# Fitting an antibody to a DUF5666 domain

The surface this antibody covers is a patch of strands and adjoining loops on a DUF5666 domain-containing protein from Planctomycetota. It offers exposed backbone, nonpolar side chains and several acidic groups. All structures and binding outcomes here are predicted by computation, not measured.

Target sequence: MPLPIAGEVEVTVTGSAPVSIHGDLYADLSVMVPGDEASTRTRVPVHVLPVGADGKHHLPGPGDRLVLRVLLGQVDGVRTPD

Starting antibody Fv: VH: DVQLQESGPSLVKPSQTLSLTCSVTGDSVTKNMWSWIRKFPGNRLEYMGYVAFGGSAIYNPSLKSRISITRDTSKNQYYLDLNSVTTEDTATYYCANTRGDYWGQGTLVTVSA VL: DIVLTQSPATLSVTPGNSVSLSCRASQSLWTSLHWYQQKSHESPRLLIKYTSELESGIPSRFRGRGRGTRFRLSINSVETEDFGMYFCQQHLEEFSTFGGGTKLEIK

Backbone model:
């Protein structure tokens, strides 16, 4: 299923790419919703990605699980699933 | 307490299909993405591919014409089929979750006439 | 494909001394590089995630650093149990790759 227009969705990452736009850092994520057969791409600011045990934001990779908060068709928050 | 165990033949003849099974305990095969990795006699690791949550697979481009990775949710297993093997496919084969924090013990498969 | 180049291929060390292993990527990974150890007759073992996050149960003598295309694994005061192969892995792109490995052996 595509990402919702609004709400929270749990996804699994299949890949990431770093992107810089006018000096602001983003991650282009490839993600899958449970049950989907294909990944969906979405762009998130690096600063909303979860902070690791080392205190740093990291670009997630294949198999990492995230909960995306979507508002107005855009991801505005990310957390790890409980 | 997730455990992975490879099973299958230890000897396969050239041109045949190498078929391996990974049995998963302590987690559901539907709750993760699951990989096959192999180690050649020179200690080189090669990532072969993985099965994603929806049951579709992502394959190493160098193997794409010969490889299939599938799963059976009722048996909590996933599988590797590698077609048309040659002696260059002799390796230790590992199953692992795609994040890489759980690995099977590995199984040596020799391809020999 | 992202190519990872590990150096040196072999590193000989006397237990008690410290070492540093190198991994260089052909494209920026940001921090999405993992380190694995593989001892003789064992499966690979995840040591460090995301350049510097130590896995649970891994001794603090292991330390990772780097960013972008250059990464290092340091082992402070090598112990006899540390000998074996060390691999870096990019954990960024949809299809992952490994470095060629560094063999850590007793001098």
């Amino acid at each position: 299923m595509p990402l919702p227009i609004a709400g929270e969705v749990e996804v699994t990452v299949t890949g990431s790419a770093p992107v810089s736009i006018h000096g602001d850092l983003y991650a282009d994520l490839s993600v899958m919703v449970p049950g989907d057969e294909a990944s969906t791409r979405t762009r998130v600011p690096v600063h909303v990605l979860p902070v690791g045990a080392d205190g740093k934001h990291h670009l997630p990779g294949p198999g990492d699980r995230l909960v995306l908060r979507v508002l107005l068709g855009q991801v505005d928050g990310v957390r790890t699933p409980d | 307490d997730v455990q992975l165990q490879e099973s299958g033949p230890s000897l396969v003849k050239p041109s045949q299909t190498l078929s391996l099974t990974c049995s998963v305990t302590g987690d559901s095969v539907t709750k993760n993405m699951w990989s096959w990795i192999r180690k050649f006699p020179g200690n080189r690791l090669e990532y072969m591919g993985y099965v994603a949550f929806g049951g579709s697979a992502i394959y190493n481009p160098s193997l794409k014409s010969r490889i299939s990775i599938t799963r059976d949710t009722s048996k909590n297993q996933y599988y590797l089929d590698l077609n048309s093997v040659t002696t260059e496919d002799t390796a230790t084969y590992y199953c692992a979750n795609t994040r890489g924090d759980y690995w099977g013990q590995g199984t040596l498969v020799t391809v020999s006439a | 494909d992202i190519v990872l180049t590990q150096s040196p291929a072999t590193l000989s060390v006397t237990p008690g001394n410290s070492v540093s292993l190198s991994c260089r990527a052909s494209q920026s990974l940001w921090t999405s590089l993992h380190w694995y150890q593989q001892k003789s007759h064992e499966s690979p073992r995840l040591l460090i995630k995301y350049t510097s996050e130590l896995e649970s149960g891994i001794p603090s003598r292991f330390r990772g650093r780097g960013r972008g295309t250059r990464f290092r694994l340091s082992i402070n005061s090598v112990e006899t149990e540390d000998f074996g192969m060390y691999f870096c892995q990019q954990h960024l792109e949809e299809f992952s790759t490994f470095g060629g490995g560094t063999k850590l052996e007793i001098k």

Numbering runs sequentially along each chain. Binder residues are marked heavy or light, and all others belong to the target. At the start, the heavy chain covers T12, T14 and P62 through D64, while the light chain lies along the loop from G52 to P62 and reaches S16 and L25. Each trial is compared with the reference, the best design so far.

## Trial 1

What comes of heavy T98W + light S28Y + light E53H? The variant is expected to be a much weaker binder than the start. It has no reliable pose, so the cause is uncertain. Tryptophan may crowd P62, where heavy T98 rests, and histidine may lose light E53's hydrogen bond to the A53 backbone. Light S28 has no steady contact to lose.

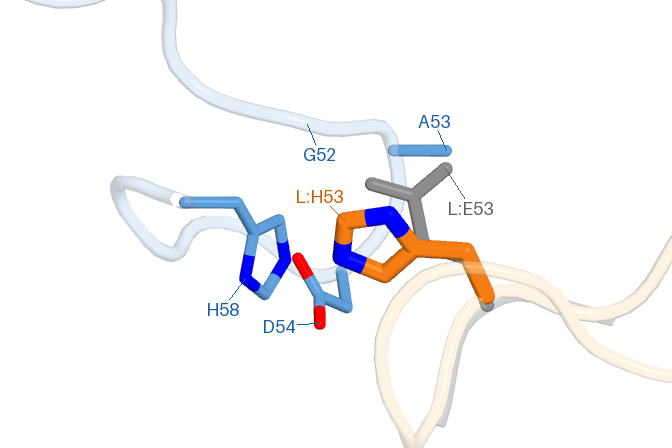
Light E53H is laid onto the earlier pose near G52, A53, D54 and H58, with the old side chain gray, the new one orange and the target blue. Only one of the repeated predictions is pictured each time, with dashes for its possible hydrogen bonds; a bond that most other predictions lack is treated as absent in the text.

## Trial 2

How does light Y50H + light E53Y + light L92S fare? A weaker binder is expected. Light H50 keeps the hydrogen bond to D64, and light Y53 reaches target P50 and V51, but the small light S92 gives up leucine's hold on S16 and L59. The pose shifts, costing heavy-chain contacts with T12, M32 and E37.

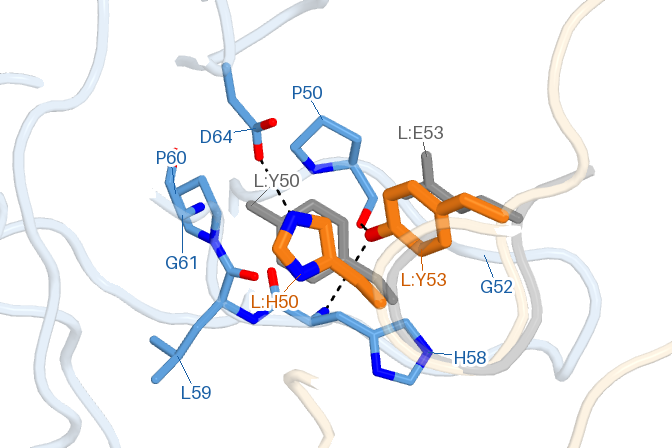
Light E53Y and light Y50H appear near target P50, H58 and D64, with the old binder laid onto the new pose.

## Trial 3

What about heavy Y50F + heavy F53W + light L92P? This design is expected to be a weaker binder. Heavy F50 meets T14, and the broad heavy W53 ring covers V11, T12, V33 and P34. However, light P92, lacking an amide hydrogen, loses the backbone bond to S16, which passes to light E93. Heavy R99's salt bridge to D64 also goes, and these losses may outweigh the added packing.

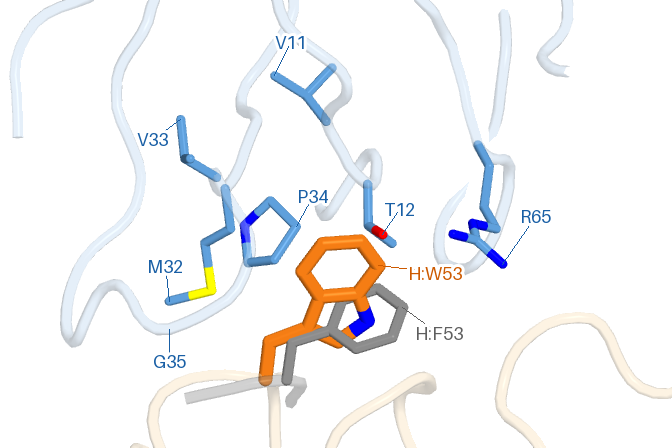
Heavy F53W is shown with target V11, T12, V33 and P34.

## Trial 4

Where does heavy S56Y + light Y50M + light E53Y lead? It gives what is expected to be a far weaker binder, with no dependable pose. The original residues hydrogen-bond to the E37 backbone, D64 and the A53 backbone, respectively. Methionine has no hydroxyl to offer D64, though no single swap can be blamed.

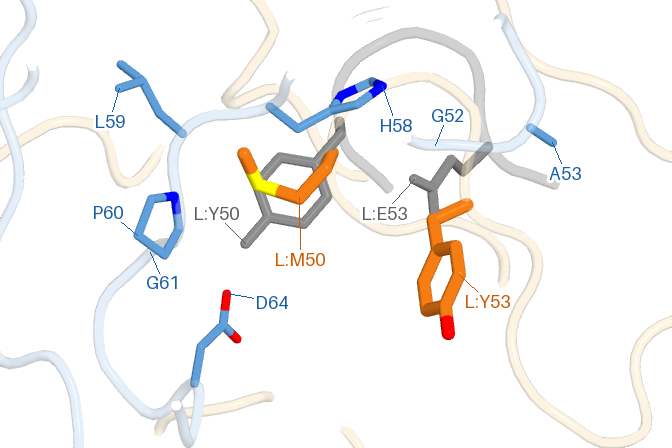
Light Y50M and light E53Y are drawn with target A53, H58 and D64.

## Trial 5

What does light H91R do alone? The result is expected to be a stronger binder and becomes the reference. In CDR-L3, arginine keeps histidine's packing and hydrogen bond to the P62 backbone, and adds a salt bridge to D64. A long, positive side chain plausibly suits this acidic spot, even though light E94 loses its hold on T14 and heavy A52 leaves M32.

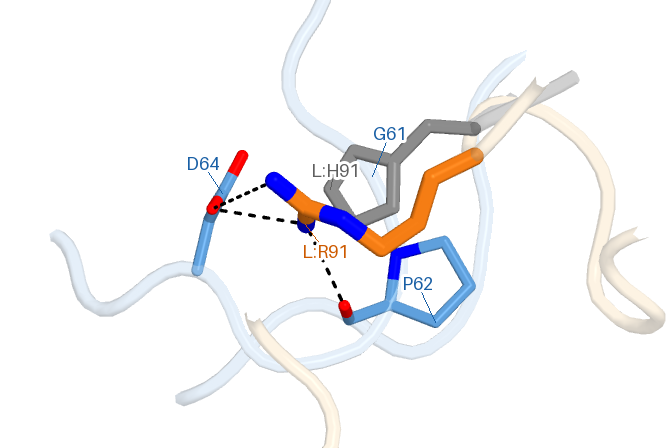
Light H91R is shown beside target G61, P62 and D64.

## Trial 6

How does heavy G54P + heavy S56N + light S32L compare? A much weaker binder is expected. Heavy P54 loses glycine's backbone bond to D36, while heavy N56 only grazes E37, as serine does. Light L32 rests against L59 but lacks the hydroxyl that bonds to its backbone. Heavy F53 also leaves T12 and P34, suggesting that proline distorts CDR-H2.

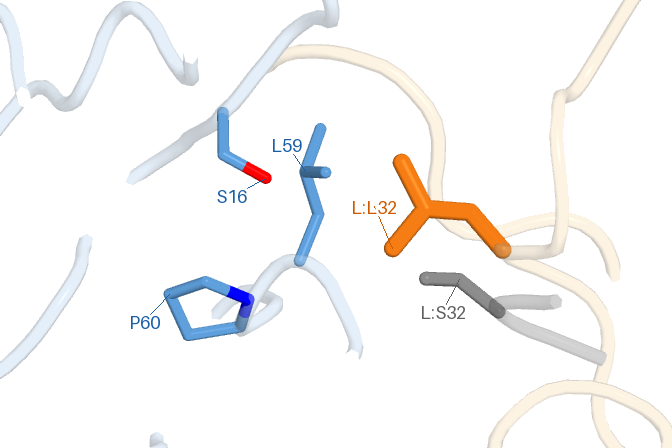
Light S32L appears with target S16, L59 and P60.

## Trial 7

What happens with light L92V? The variant is expected to be a weaker binder. Valine keeps the backbone bond to S16 and contact with L59 but no longer packs against S16, perhaps because it is shorter. Nearby, light W30 trades L25 for P18, V46 and L49, and CDR-H3 loses packing on G63 and D64.

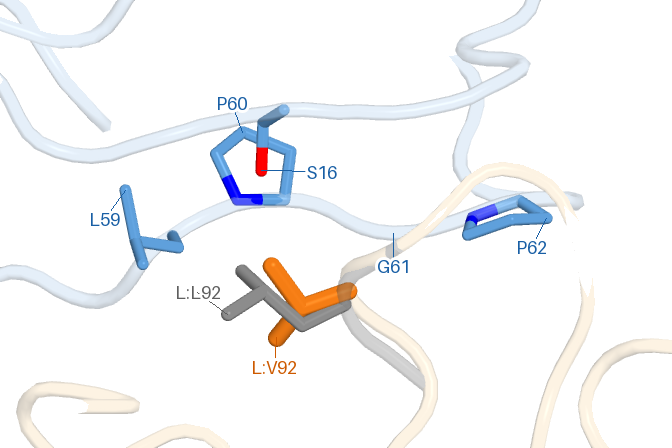
Light L92V is shown near target S16 and L59.

## Trial 8

What follows from heavy F53V + light T31N + light R91I? The expectation is a weaker binder. Heavy V53 retains T12 but falls short of V33 and P34. Nonpolar light I91 can make neither arginine's bond to P62 nor its salt bridge. Light N31 moves its hydrogen bond from H58 to the H57 backbone, with an effect that cannot be separated from these losses.

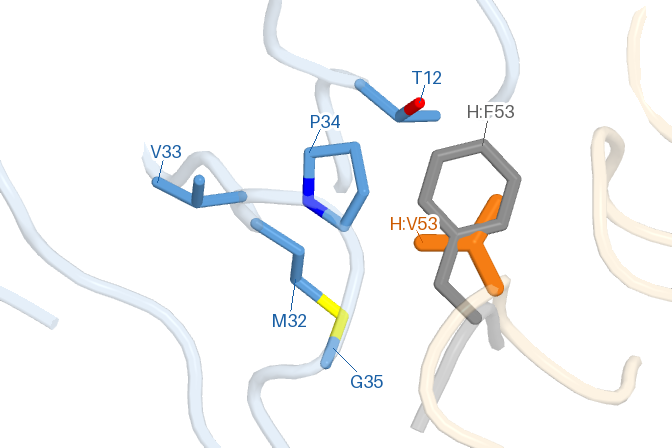
Heavy F53V is drawn with target T12, V33 and P34.

## Trial 9

How does light E53T turn out? It is expected to bind about as well as the reference and is not kept. Threonine merely brushes A53, giving up glutamate's packing and bond to the backbone, but it also removes a negative charge near D54. The two effects may cancel.

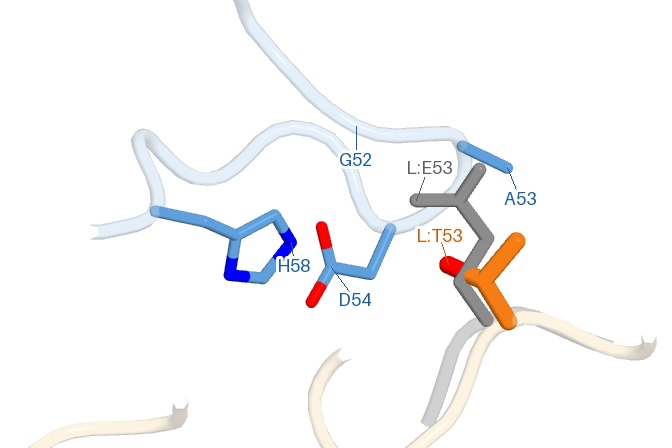
Light E53T appears beside target G52, A53 and D54.

## Trial 10

What is the effect of heavy Y50T + light S32M + light S52N? This combination is expected to be a far weaker binder, and its placement is uncertain. Each original residue makes a hydrogen bond: heavy Y50 to the T14 backbone, light S32 to the L59 backbone and light S52 to D54. Side chains of different lengths may miss those partners.

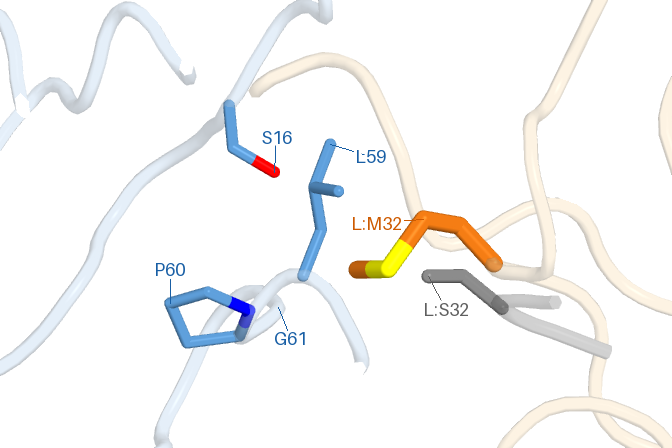
Light S32M is shown with target S16, L59, P60 and G61.

## Trial 11

And heavy F53L + heavy T98S + light L92A? A much weaker binder is expected, without a trustworthy pose. Every swap shrinks a packing residue: heavy F53 on T12, V33 and P34, heavy T98 on P62 and G63, and light L92 on S16 and L59. Together they probably leave too little nonpolar contact.

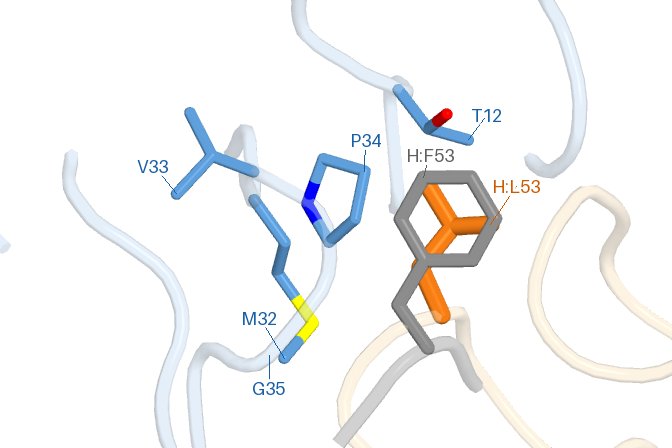
Heavy F53L is laid onto the earlier pose near target T12, V33 and P34.

## Trial 12

What does light S96Q bring? Expected binding is essentially unchanged, so the reference stays. Glutamine reaches from CDR-L3 to P62, where serine makes no lasting contact. An added contact evidently need not improve the prediction.

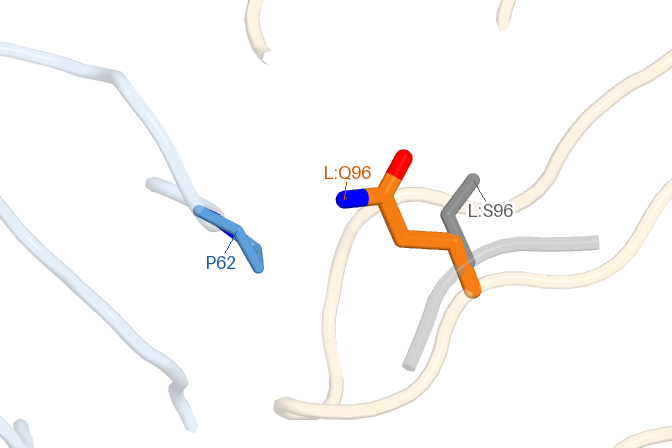
Light S96Q is drawn next to target P62.

## Trial 13

How does the design respond to heavy R99Y? It is expected to be a far weaker binder, and no reliable pose emerges. In the reference, this CDR-H3 arginine lies against G63 and D64. A rigid, neutral ring probably cannot replace a flexible, positive side chain beside that aspartate.

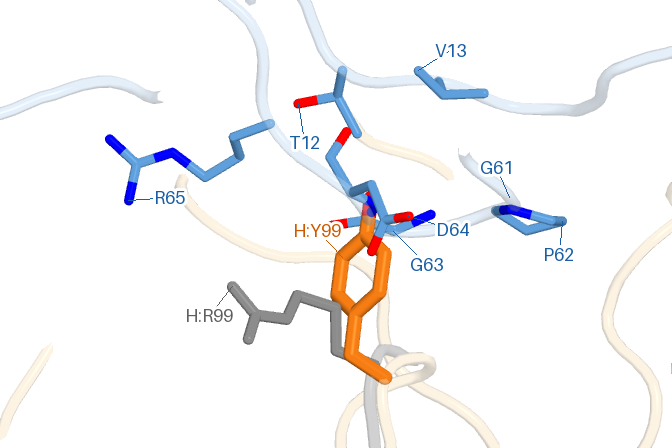
Heavy R99Y is laid onto the earlier pose near target G63 and D64.

## Trial 14

What results from heavy S56K + light Y50T + light R91H? The prediction is a much weaker binder. Light T50 still touches H58 but loses tyrosine's hydrogen bond to D64. Light H91 surrenders the salt bridge, and heavy R99 comes off D64 too, while heavy K56 only skims S39. Letting go of D64 is a likely cause.

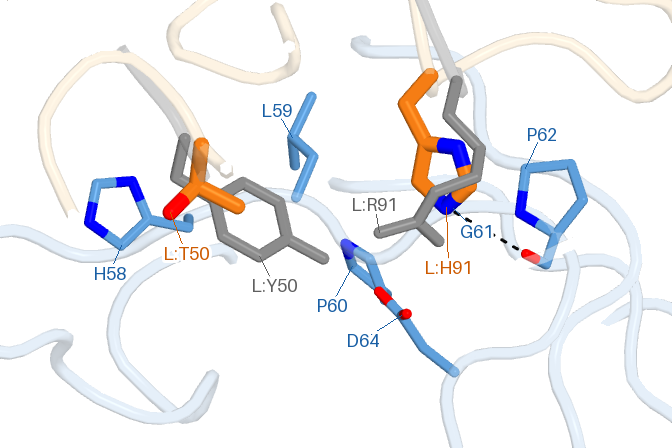
Light R91H and light Y50T appear with target H58, P62 and D64.

## Trial 15

Where does heavy G54M + heavy R99A + light L92V land? This variant is expected to be a far weaker binder, with no clear pose. It removes the arginine beside D64, repeats the swap from trial 7 and may disturb heavy G54's backbone bond to D36. Trial 13 makes the arginine a leading suspect.

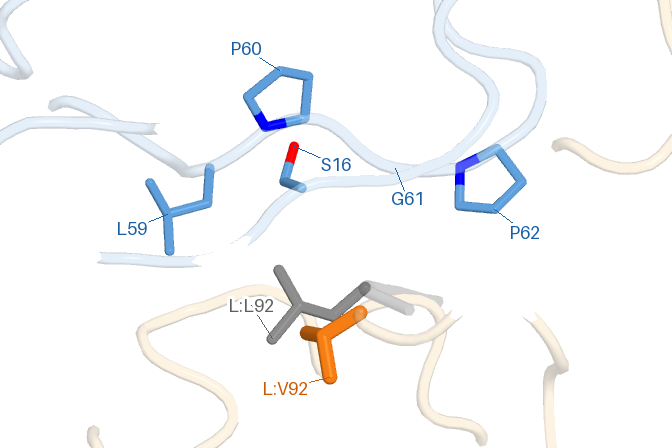
Light L92V is laid onto the earlier pose near target S16 and L59.

## Trial 16

What comes of light T31N + light E53D + light E94P? A stronger binder is expected, and all three swaps enter the reference. Light N31 exchanges threonine's bond to H58 for bonds to the H57 and L59 backbone, a role suited to an amide that both donates and accepts. Light D53 moves from G52 and A53 to D54 and H58, despite the like charge of D54. Light P94 has no steady contact, and glutamate has little there either. Light L92 gains P18 but loses its bond to S16, and which swap helps remains unresolved.

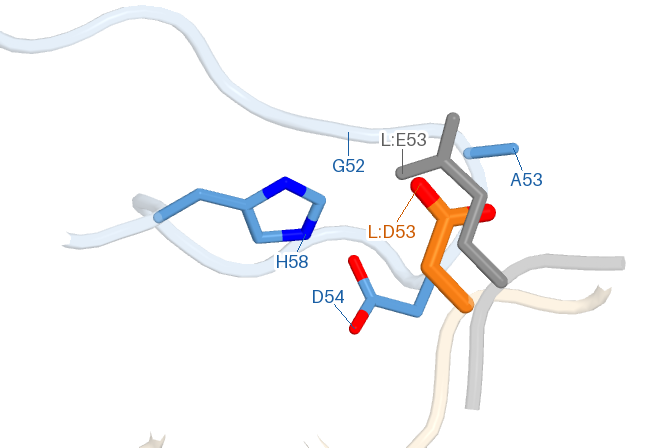
Light E53D is shown with target G52, A53, D54 and H58.

## Trial 17

How does heavy R99H + light W30N + light D53E fare? It is expected to be a much weaker binder and cannot be placed with confidence. Histidine is a poor substitute in heavy R99's salt bridge to D64. Small, polar asparagine is unlikely to cover L25, V46, H57 and L59 as light W30 does. Light E53 restores a longer acid beside D54.

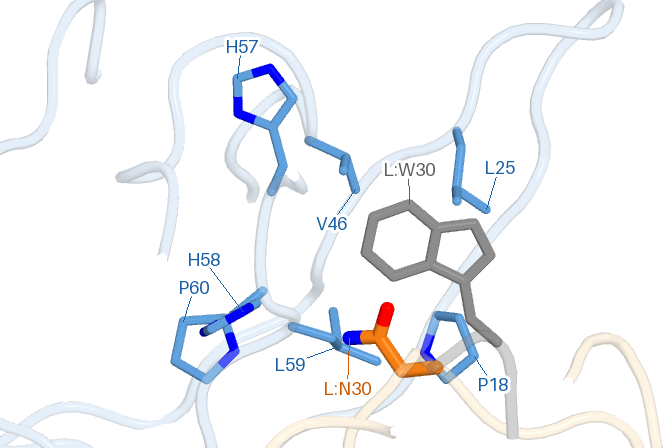
Light W30N is laid onto the earlier pose near target L25, V46, H57 and L59.

## Trial 18

What about heavy M33F + light L92V + light S96Q? The design is expected to be a stronger binder and becomes the reference. In CDR-H1, heavy F33 keeps methionine's contacts with T12, T14 and G63 but leaves P62, which light Q96 now touches. Light V92 only brushes leucine's partners, while heavy F53 gains M32 and V33. Neither light swap helps alone on an earlier reference, which hints at the aromatic ring, but the swaps may also act together.

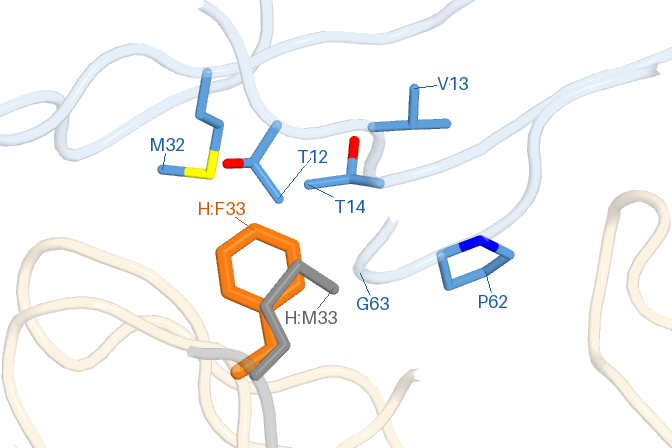
Heavy M33F appears with target T12, T14, P62 and G63.

## What the predictions favor

The best design comes from trial 18 and is expected to be a far stronger binder than the start. It carries heavy M33F + light T31N + light E53D + light H91R + light L92V + light E94P + light S96Q.

Final sequence: VH: DVQLQESGPSLVKPSQTLSLTCSVTGDSVTKNFWSWIRKFPGNRLEYMGYVAFGGSAIYNPSLKSRISITRDTSKNQYYLDLNSVTTEDTATYYCANTRGDYWGQGTLVTVSA VL: DIVLTQSPATLSVTPGNSVSLSCRASQSLWNSLHWYQQKSHESPRLLIKYTSDLESGIPSRFRGRGRGTRFRLSINSVETEDFGMYFCQQRVEPFQTFGGGTKLEIK

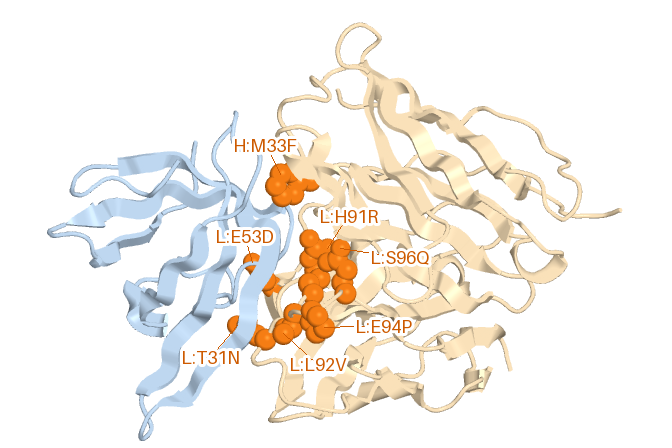
The final complex shows the target in pale blue, the binder in pale orange and the side chains that differ from the start as orange spheres.

Around target P62, G63 and D64, the predictions favor long, positive side chains and a hydrogen-bond donor: heavy R99, light R91 and light Y50. Single swaps support both arginines, although neither forms a salt bridge in the final model. Compact heavy T98 fits beside them.

Aromatic rings are favored on either side, with heavy F33, heavy Y50 and heavy F53 around T12, T14 and M32 through P34, and light W30 on L25, V46 and L59. Along the loop from D54 to L59, the best model uses small polar residues at light 31, 32, 52 and 53, while light E93 bonds to S16 and pairs with R41.

The predictions argue against replacing heavy R99 and, less directly because the swaps come in groups, against shrinking the aromatics, enlarging light S32 or replacing heavy G54. Light 92 depends on its surroundings: valine is unfavorable alone, yet belongs to the best combination.